Recognition of a DUF3574 domain-containing protein by a nanobody

The target is a DUF3574 domain-containing protein from an Acidobacteriota bacterium, and the chain shown may be a single domain of it.

Target sequence: MLQPNSVKITMLFPLFANDRAPFPLETWKWWSRSIIAIGAYHEFFTRGEWEGQFEHHRCVTMILESDQQFEQVEAFLREAREKFGQQVMYLEAANVYFQLV

Starting nanobody: EVQLVESGGGLVQAGGSLRLSCAASGFTTNLFPATWYRQAPGKEREWVAAINEFGATNYADSVKGRFTISRDNSKNTVYLQMNSLKPEDTAVYYCNVEIYISRVDLEDYWGQGTQVTVSS

In silico complex, binder last:
């Protein structure tokens, strides 16, 4: 019987600033170092529709193994909000069953 | 080592077209973000067009609808097709790419630039 045993999070990061400019290199250097320090992740690129506009994002998913990782994610997203010039950052969490076979 | 070579610049009359190329070598991946910048005499360098490693593009307002950034992964080359050129487009154009030089280290590289001159 499958019971949830893990939390999966999903985060979205904009590829371009609100004025359509690319973000500075230093933003992506900070991003890369911060995300890998939290834990293993998968990434992919998405196009979403929001309020009549298509937006491109870098999507990251992680299976969390501890409350400490979630605290790291929250701190990371608070800083990312400022670094990416966003009013809010997308965070989704779901209870999942995870197994390596 | 990573090397970038820009080409395709030159002198052209207003309303004309040019295609710039930025050929990258010295690394093993075909997927990298690239941005074209330009700098006119006495002005600060400005971004013109960007393409990420997966093909999403964006443009500065001053060139949107006239310029197109694209890439050919088989040649590790990024292009800037410039149509309907104006004297205001006169500048040295620079290619910038961002490459992981290790699992966590991201660095950028610049070409030496190619001159575009648009006469009226």
């Amino acid at each position: 019987m499958l019971q949830p045993n893990s939390v999966k999070i999903t985060m979205l990061f904009p590829l371009f600033a609100n004025d359509r400019a690319p973000f500075p290199l230093e933003t992506w250097k900070w991003w890369s170092r911060s995300i890998i320090a939290i834990g293993a992740y998968h990434e992919f690129f998405t196009r979403g529709e929001w309020e009549g506009q298509f937006e491109h994002h870098r999507c990251v998913t992680m299976i969390l193994e501890s409350d400490q990782q979630f605290e790291q994610v929250e701190a990371f997203l608070r800083e990312a909000r400022e670094k990416f010039g966003q009013q809010v950052m997308y965070l989704e969490a779901a209870n999942v069953y995870f197994q390596l076979v | 080592e990573v090397q970038l070579v820009e080409s395709g610049g030159g002198l052209v009359q207003a309303g004309g077209s040019l295609r710039l190329s930025c050929a990258a070598s010295g690394f093993t991946t075909n997927l990298f973000p690239a941005t074209w910048y330009r700098q006119a005499p006495g002005k600060e360098r400005e971004w013109v067009a960007a393409i990420n490693e997966f093909g999403a593009t964006n443009y500065a307002d001053s060139v949107k609808g006239r310029f197109t950034i694209s890439r050919d992964n088989s040649k590790n080359t990024v292009y800037l097709q410039m149509n309907s050129l104006k004297p205001e487009d006169t500048a040295v154009y620079y290619c910038n790419v961002e490459i992981y030089i290790s699992r966590v280290d991201l660095e950028d590289y610049w070409g030496q630039g190619t001159q575009v001159t648009v006469s009226s």

The site combines a helical face (Leu25, Trp28, Lys29, Ser32, Arg33, Ile36), strand residues (Phe45, His56, Arg58) and loop residues (Leu15, Phe16, Arg20 to Phe23). At the start, the nanobody's CDR3 lies against the helical face, while CDR2 and the nearby framework meet the loops and strands. Residues are numbered sequentially along each chain, without an antibody scheme.

All structures and binding effects described here are computed, not measured. Each round edits the running best, initially the starting nanobody, and is compared with it.

Round 1. With phenylalanine 54 to glutamate in CDR2 and glutamate 98 to aspartate in CDR3, predicted recognition is poorer than in the running best. The binder's Phe54 originally rests on target Phe45, and its Glu98 on target Leu25. One edit trades a ring for a charge and the other shortens a side chain, but the variant has no reliable modelled placement, and their effects cannot be separated.

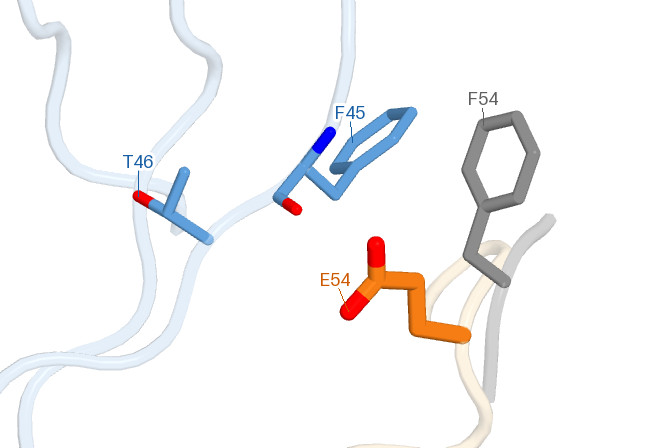
Phenylalanine 54 to glutamate near target Phe45 and Thr46, with the old side chain gray, the new one orange and target residues blue. These views use one predicted model apiece and draw its polar contacts as dashes; the text counts only contacts that most of the models share.

Round 2. After glutamate 53 to glutamine in CDR2, computed binding deteriorates. The binder's Glu53 lies against target Phe45 and forms a salt bridge with target Arg58. Glutamine keeps the shape without the charge, and the complex becomes uncertain, suggesting that the charge pair matters in this design.

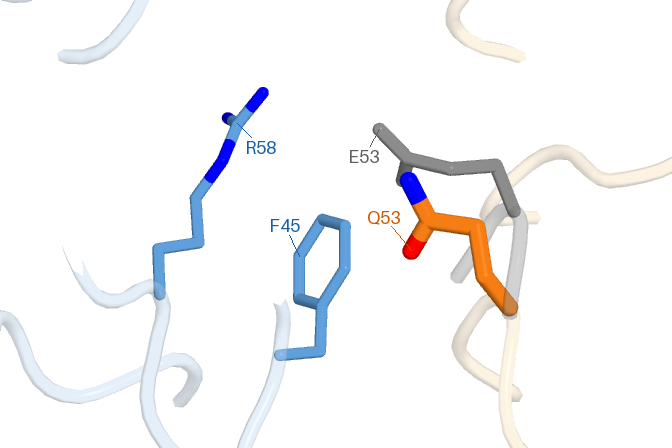
Glutamate 53 to glutamine, with target Phe45 and Arg58.

Round 3. The variant with phenylalanine 54 to aspartate and threonine 57 to isoleucine, both in CDR2, is modelled as a stronger binder. Asp54 still meets target Phe45, so that contact does not require a ring, and Ile57 only grazes target Phe16, as threonine does. Elsewhere, binder Asn52 gains contact with target Leu15, and binder Arg103 with target Ile36. Neither edit can be credited alone, and both enter the running best.

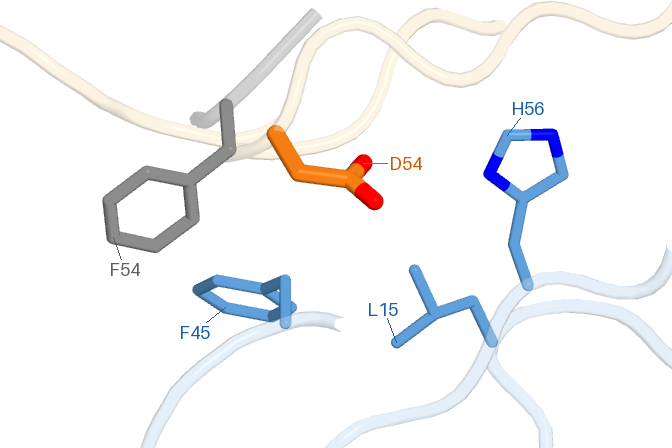
Phenylalanine 54 to aspartate, with target Leu15, Phe45 and His56.

Round 4. With glutamate 107 to glycine in CDR3, the binder is expected to hold the target far more loosely. Glu107 pairs with Lys29 on the target's helical face. Glycine removes that salt bridge and makes the backbone more flexible, and either change could explain why no dependable complex emerges.

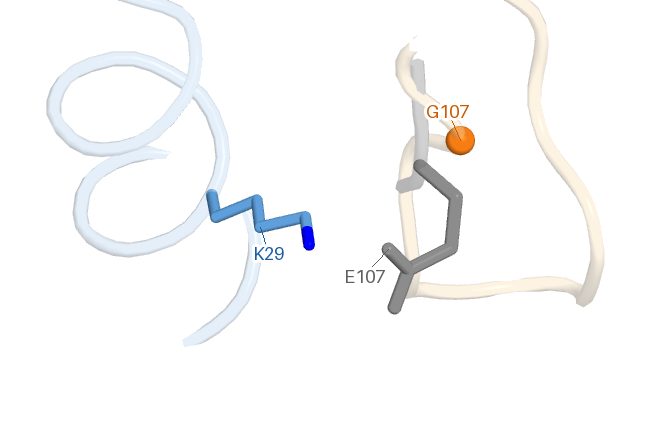
Glutamate 107 to glycine, with target Lys29.

Round 5. In the asparagine 58 to tyrosine variant, predicted recognition is much poorer. The binder's Asn58, in CDR2, sits against target Phe16 and Arg20 and hydrogen-bonds to the Arg20 backbone. A large ring probably cannot fit so close to the target's main chain, although the variant's placement is too uncertain to show a clash.

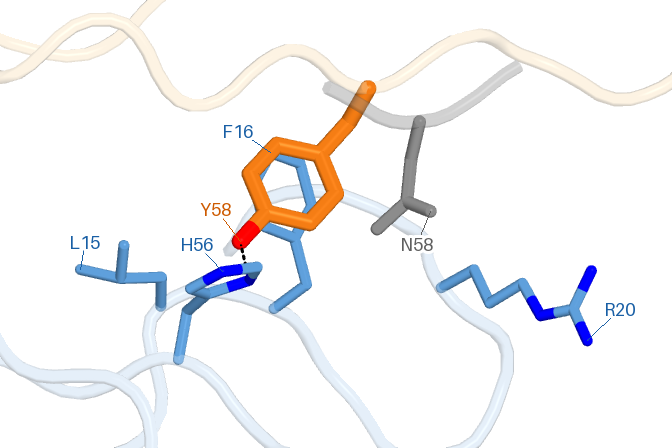
Asparagine 58 to tyrosine, with target Leu15, Phe16, Arg20 and His56.

Round 6. After glutamate 98 to arginine in CDR3, computed binding remains comparable. Arg98 keeps the contact with target Leu25 and adds a hydrogen bond to the backbone of target Phe23, while binder Leu106 gains a backbone hydrogen bond to target Lys29. Tolerance of a charge reversal suggests that the side chain's long stem matters more than its sign. The edit is not retained.

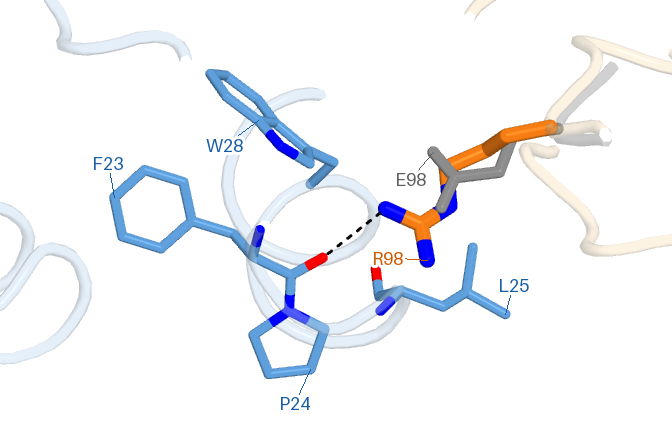
Glutamate 98 to arginine, with target Phe23, Pro24, Leu25 and Trp28.

Round 7. The aspartate 105 to tyrosine variant is modelled as a far weaker binder. Asp105 in CDR3 forms a salt bridge with target Arg33, which a bulky, neutral tyrosine cannot reproduce. The complex is no longer confidently placed, consistent with a need for acidic partners along this helical face.

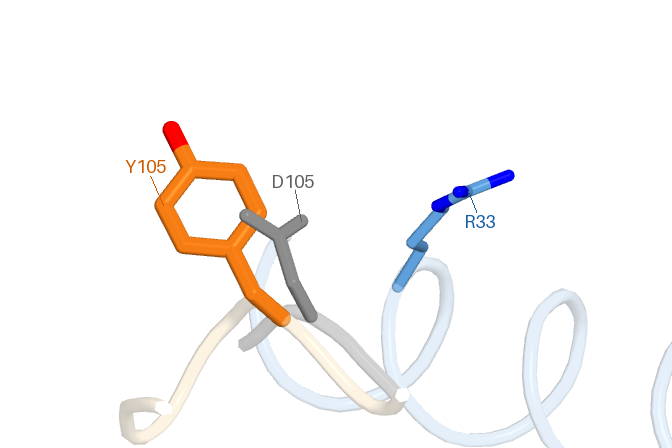
Aspartate 105 to tyrosine, with target Arg33.

Round 8. With tyrosine 100 to asparagine in CDR3, the binder is expected to bind far more loosely. Tyr100 lies against target Ser32, and in the starting design also hydrogen-bonds to it. Asparagine is polar too, but probably lacks the reach and surface to substitute, and the variant yields no trustworthy arrangement.

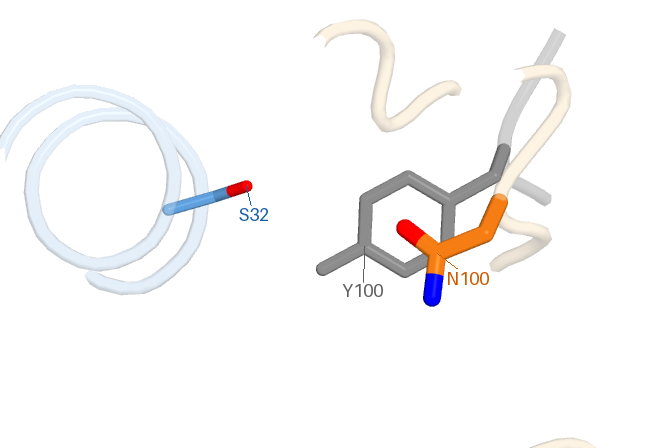
Tyrosine 100 to asparagine, with target Ser32.

Round 9. In the alanine 50 to leucine variant, predicted recognition is poorer. Ala50 in CDR2 touches target Pro22, and leucine keeps that contact while also reaching target Phe16. More contact need not mean a better fit: the larger side chain may crowd the target's loop.

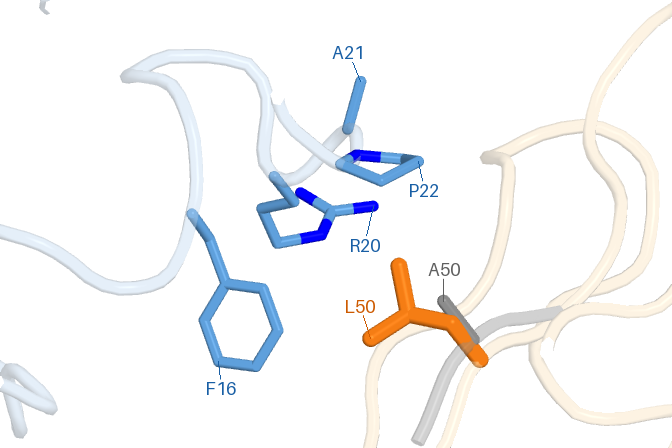
Alanine 50 to leucine, with target Phe16, Arg20, Ala21 and Pro22.

Round 10. After aspartate 54 to serine in CDR2, computed binding deteriorates. Serine still touches target Phe45, but binder Asn52 loses its contact with target Leu15. In this setting the edit may act indirectly, through the seating of CDR2.

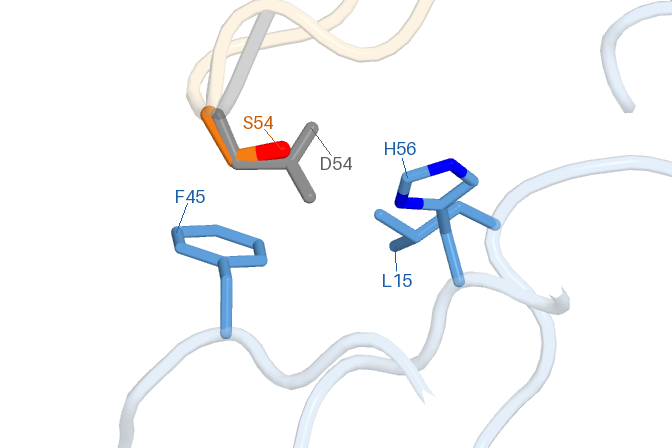
Aspartate 54 to serine, with target Leu15, Phe45 and His56.

Round 11. The asparagine 58 to aspartate variant is modelled as a far weaker binder, with no well-defined complex. Aspartate is close to asparagine in size but cannot donate a side-chain hydrogen bond. It would also put a negative charge against target Phe16 and the Arg20 backbone, a cost that the nearby arginine side chain apparently does not repay.

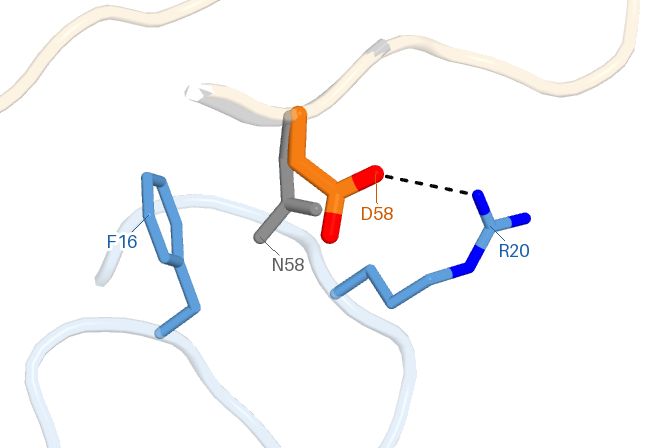
Asparagine 58 to aspartate, with target Phe16 and Arg20.

Round 12. With leucine 106 to valine in CDR3, the binder is expected to bind more loosely. Leu106 nestles against target Leu25 and Trp28, whereas valine touches Leu25 and Lys29. The shorter side chain no longer reaches the tryptophan, and the lost hydrophobic packing is a likely cause.

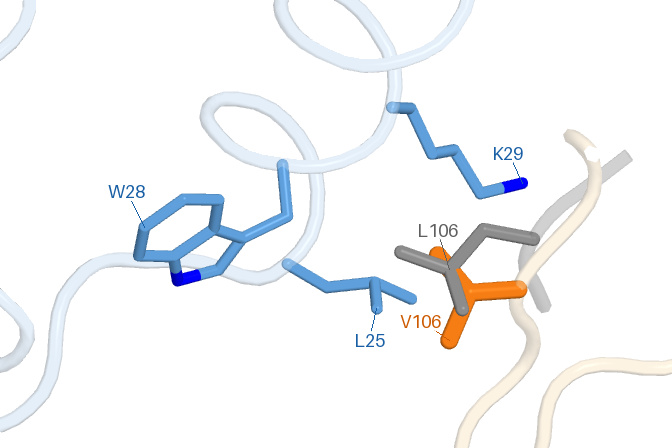
Leucine 106 to valine, with target Leu25, Trp28 and Lys29.

Round 13. With alanine 50 to glycine and asparagine 52 to tyrosine, both in CDR2, predicted recognition is much poorer. Glycine removes the methyl group resting on target Pro22, while tyrosine adds bulk where Asn52 meets target Leu15 and Phe16. The variant cannot be placed reliably, and either edit or both may be responsible.

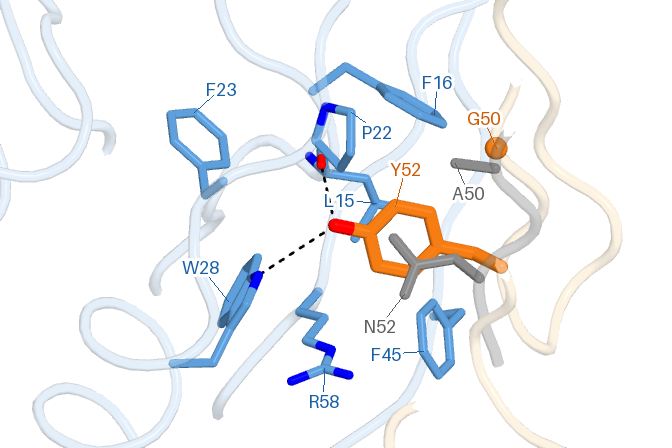
Asparagine 52 to tyrosine and alanine 50 to glycine, with target Leu15, Phe16, Pro22, Phe23, Trp28, Phe45 and Arg58.

Round 14. After asparagine 58 to valine, computed binding remains comparable. Valine stays against target Phe16 and Arg20 but gives up the hydrogen bond to the Arg20 backbone. That bond thus appears dispensable if the side chain is compact and uncharged. The running best keeps asparagine.

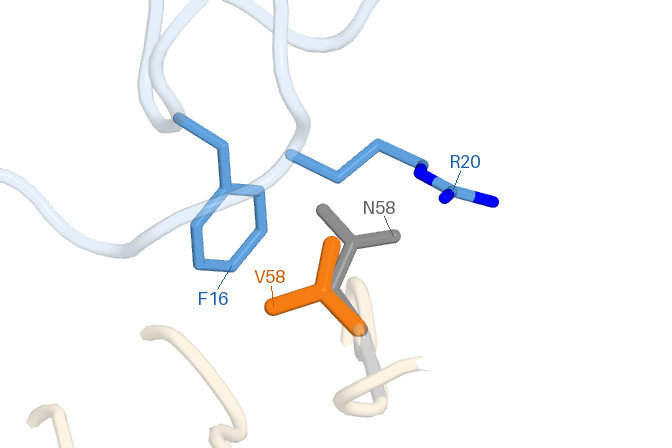
Asparagine 58 to valine, with target Phe16 and Arg20.

Round 15. The asparagine 58 to serine variant is modelled as a stronger binder. Serine preserves the contact with target Phe16 and the hydrogen bond to the Arg20 backbone, while no longer pressing against Arg20. Read alongside tyrosine, aspartate and valine, this suggests a tight space best served by a small, neutral hydrogen-bonding group. Ser58 joins the running best.

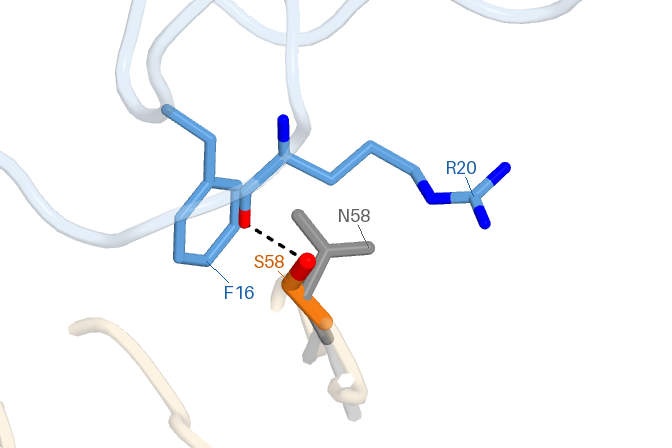
Asparagine 58 to serine, with target Phe16 and Arg20.

Round 16. With aspartate 54 to glutamate in CDR2 and aspartate 108 to glutamate in CDR3, the binder is expected to bind more loosely. The lengthened side chains keep their respective partners, target Phe45 and Leu25, and binder Tyr100 and Leu106 gain contact with target Ser32 and Lys29. However, binder Asn52 leaves target Leu15, and binder Glu53 approaches the like charge of target Glu43. These shifts may outweigh the gains, but cannot be assigned to one edit.

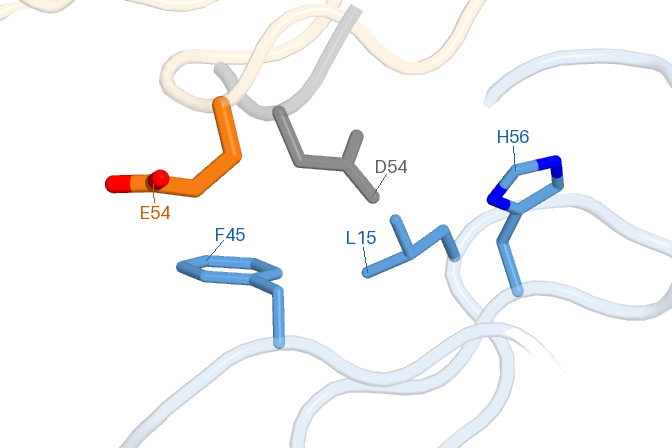
Aspartate 54 to glutamate, with target Leu15, Phe45 and His56.

Round 17. In the proline 33 to phenylalanine variant, predicted recognition is greatly improved. Pro33 in CDR1 makes no lasting contact, whereas the new ring settles against target Leu15 and Phe16. The binder's neighbouring Phe32 also engages target Trp28, Phe45 and Arg58, while binder Glu53 loses its salt bridge to Arg58. Burial of this largely hydrophobic surface, perhaps helped by freeing the backbone from proline, seems to more than compensate. Phe33 is carried forward.

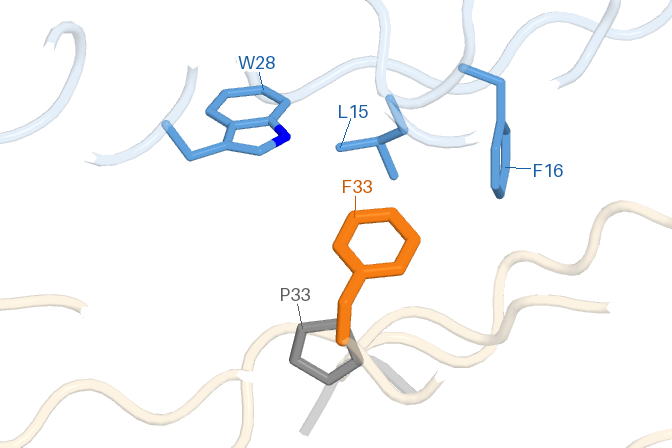
Proline 33 to phenylalanine, with target Leu15, Phe16 and Trp28.

Round 18. After leucine 106 to tyrosine in CDR3, computed binding remains comparable. Tyrosine keeps target Leu25 and Trp28, packs against Lys29 and Ser32, and hydrogen-bonds to Ser32 and Arg58. In exchange, the backbone hydrogen bond to Lys29 disappears, as do binder Phe32's contact with target Phe45, Tyr100's hydrogen bond to target Ser32 and Glu107's salt bridge to target Lys29. Gains and losses seem to cancel, and leucine stays.

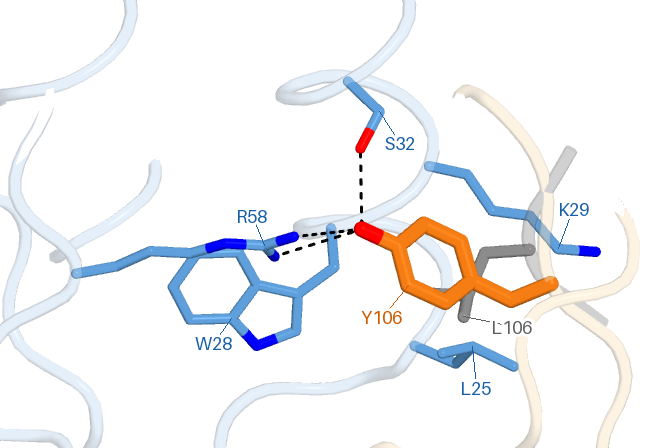
Leucine 106 to tyrosine, with target Leu25, Trp28, Lys29, Ser32 and Arg58.

Round 19. The aspartate 54 to serine variant, now made alongside Ser58 and Phe33, is modelled as binding about as well as the running best. Serine again touches target Phe45, but this time binder Asn52 keeps target Leu15. The contrast with round 10 suggests that the remodelled interface depends less on position 54. Aspartate is retained.

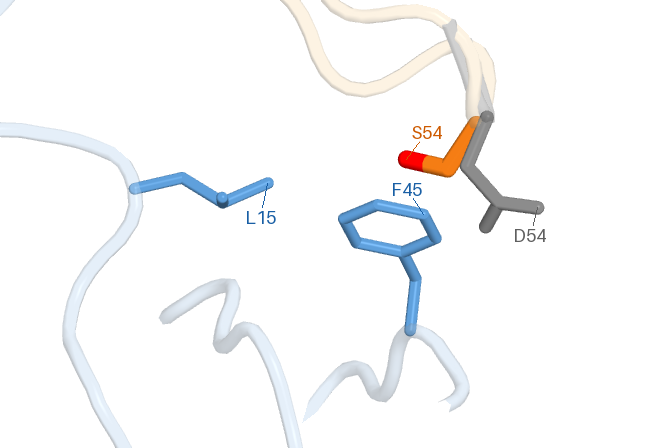
Aspartate 54 to serine, with target Leu15 and Phe45.

The best design overall is that of round 17, carrying proline 33 to phenylalanine, phenylalanine 54 to aspartate, threonine 57 to isoleucine and asparagine 58 to serine. Its interface is confidently modelled, and it is predicted to bind far better than the starting nanobody.

Final nanobody: EVQLVESGGGLVQAGGSLRLSCAASGFTTNLFFATWYRQAPGKEREWVAAINEDGAISYADSVKGRFTISRDNSKNTVYLQMNSLKPEDTAVYYCNVEIYISRVDLEDYWGQGTQVTVSS

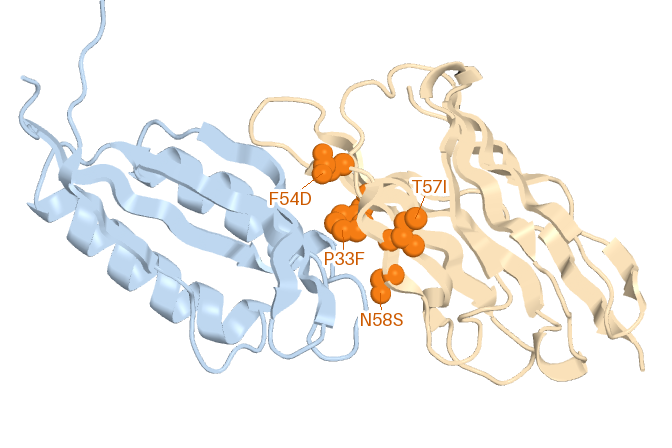
The whole final complex, with the target pale blue, the binder pale orange and side chains that differ from the start as orange spheres.

The predictions favor a binder that covers the target's Leu15, Phe16, Trp28 and Phe45 with aromatic rings, supplied here by CDR1 positions 32 and 33. Beside the target's Arg20 to Pro22 loop, where framework Trp47 also rests, they favor small side chains: alanine at binder position 50 and serine at 58. Along the helical face they favor acids at binder positions 105 and 107, opposite target Arg33 and Lys29, tyrosine at 100 against Ser32, and a side chain at 106 large enough to reach Trp28.

Binder position 98 accepts a long side chain of either charge, while the preference at 54 and the salt bridge from 53 depend on the surrounding design. The changes the predictions advise against are added bulk at 50 or 58, a negative charge at 58, shorter side chains at 100 or 106, and replacing the acids that face the target's helix.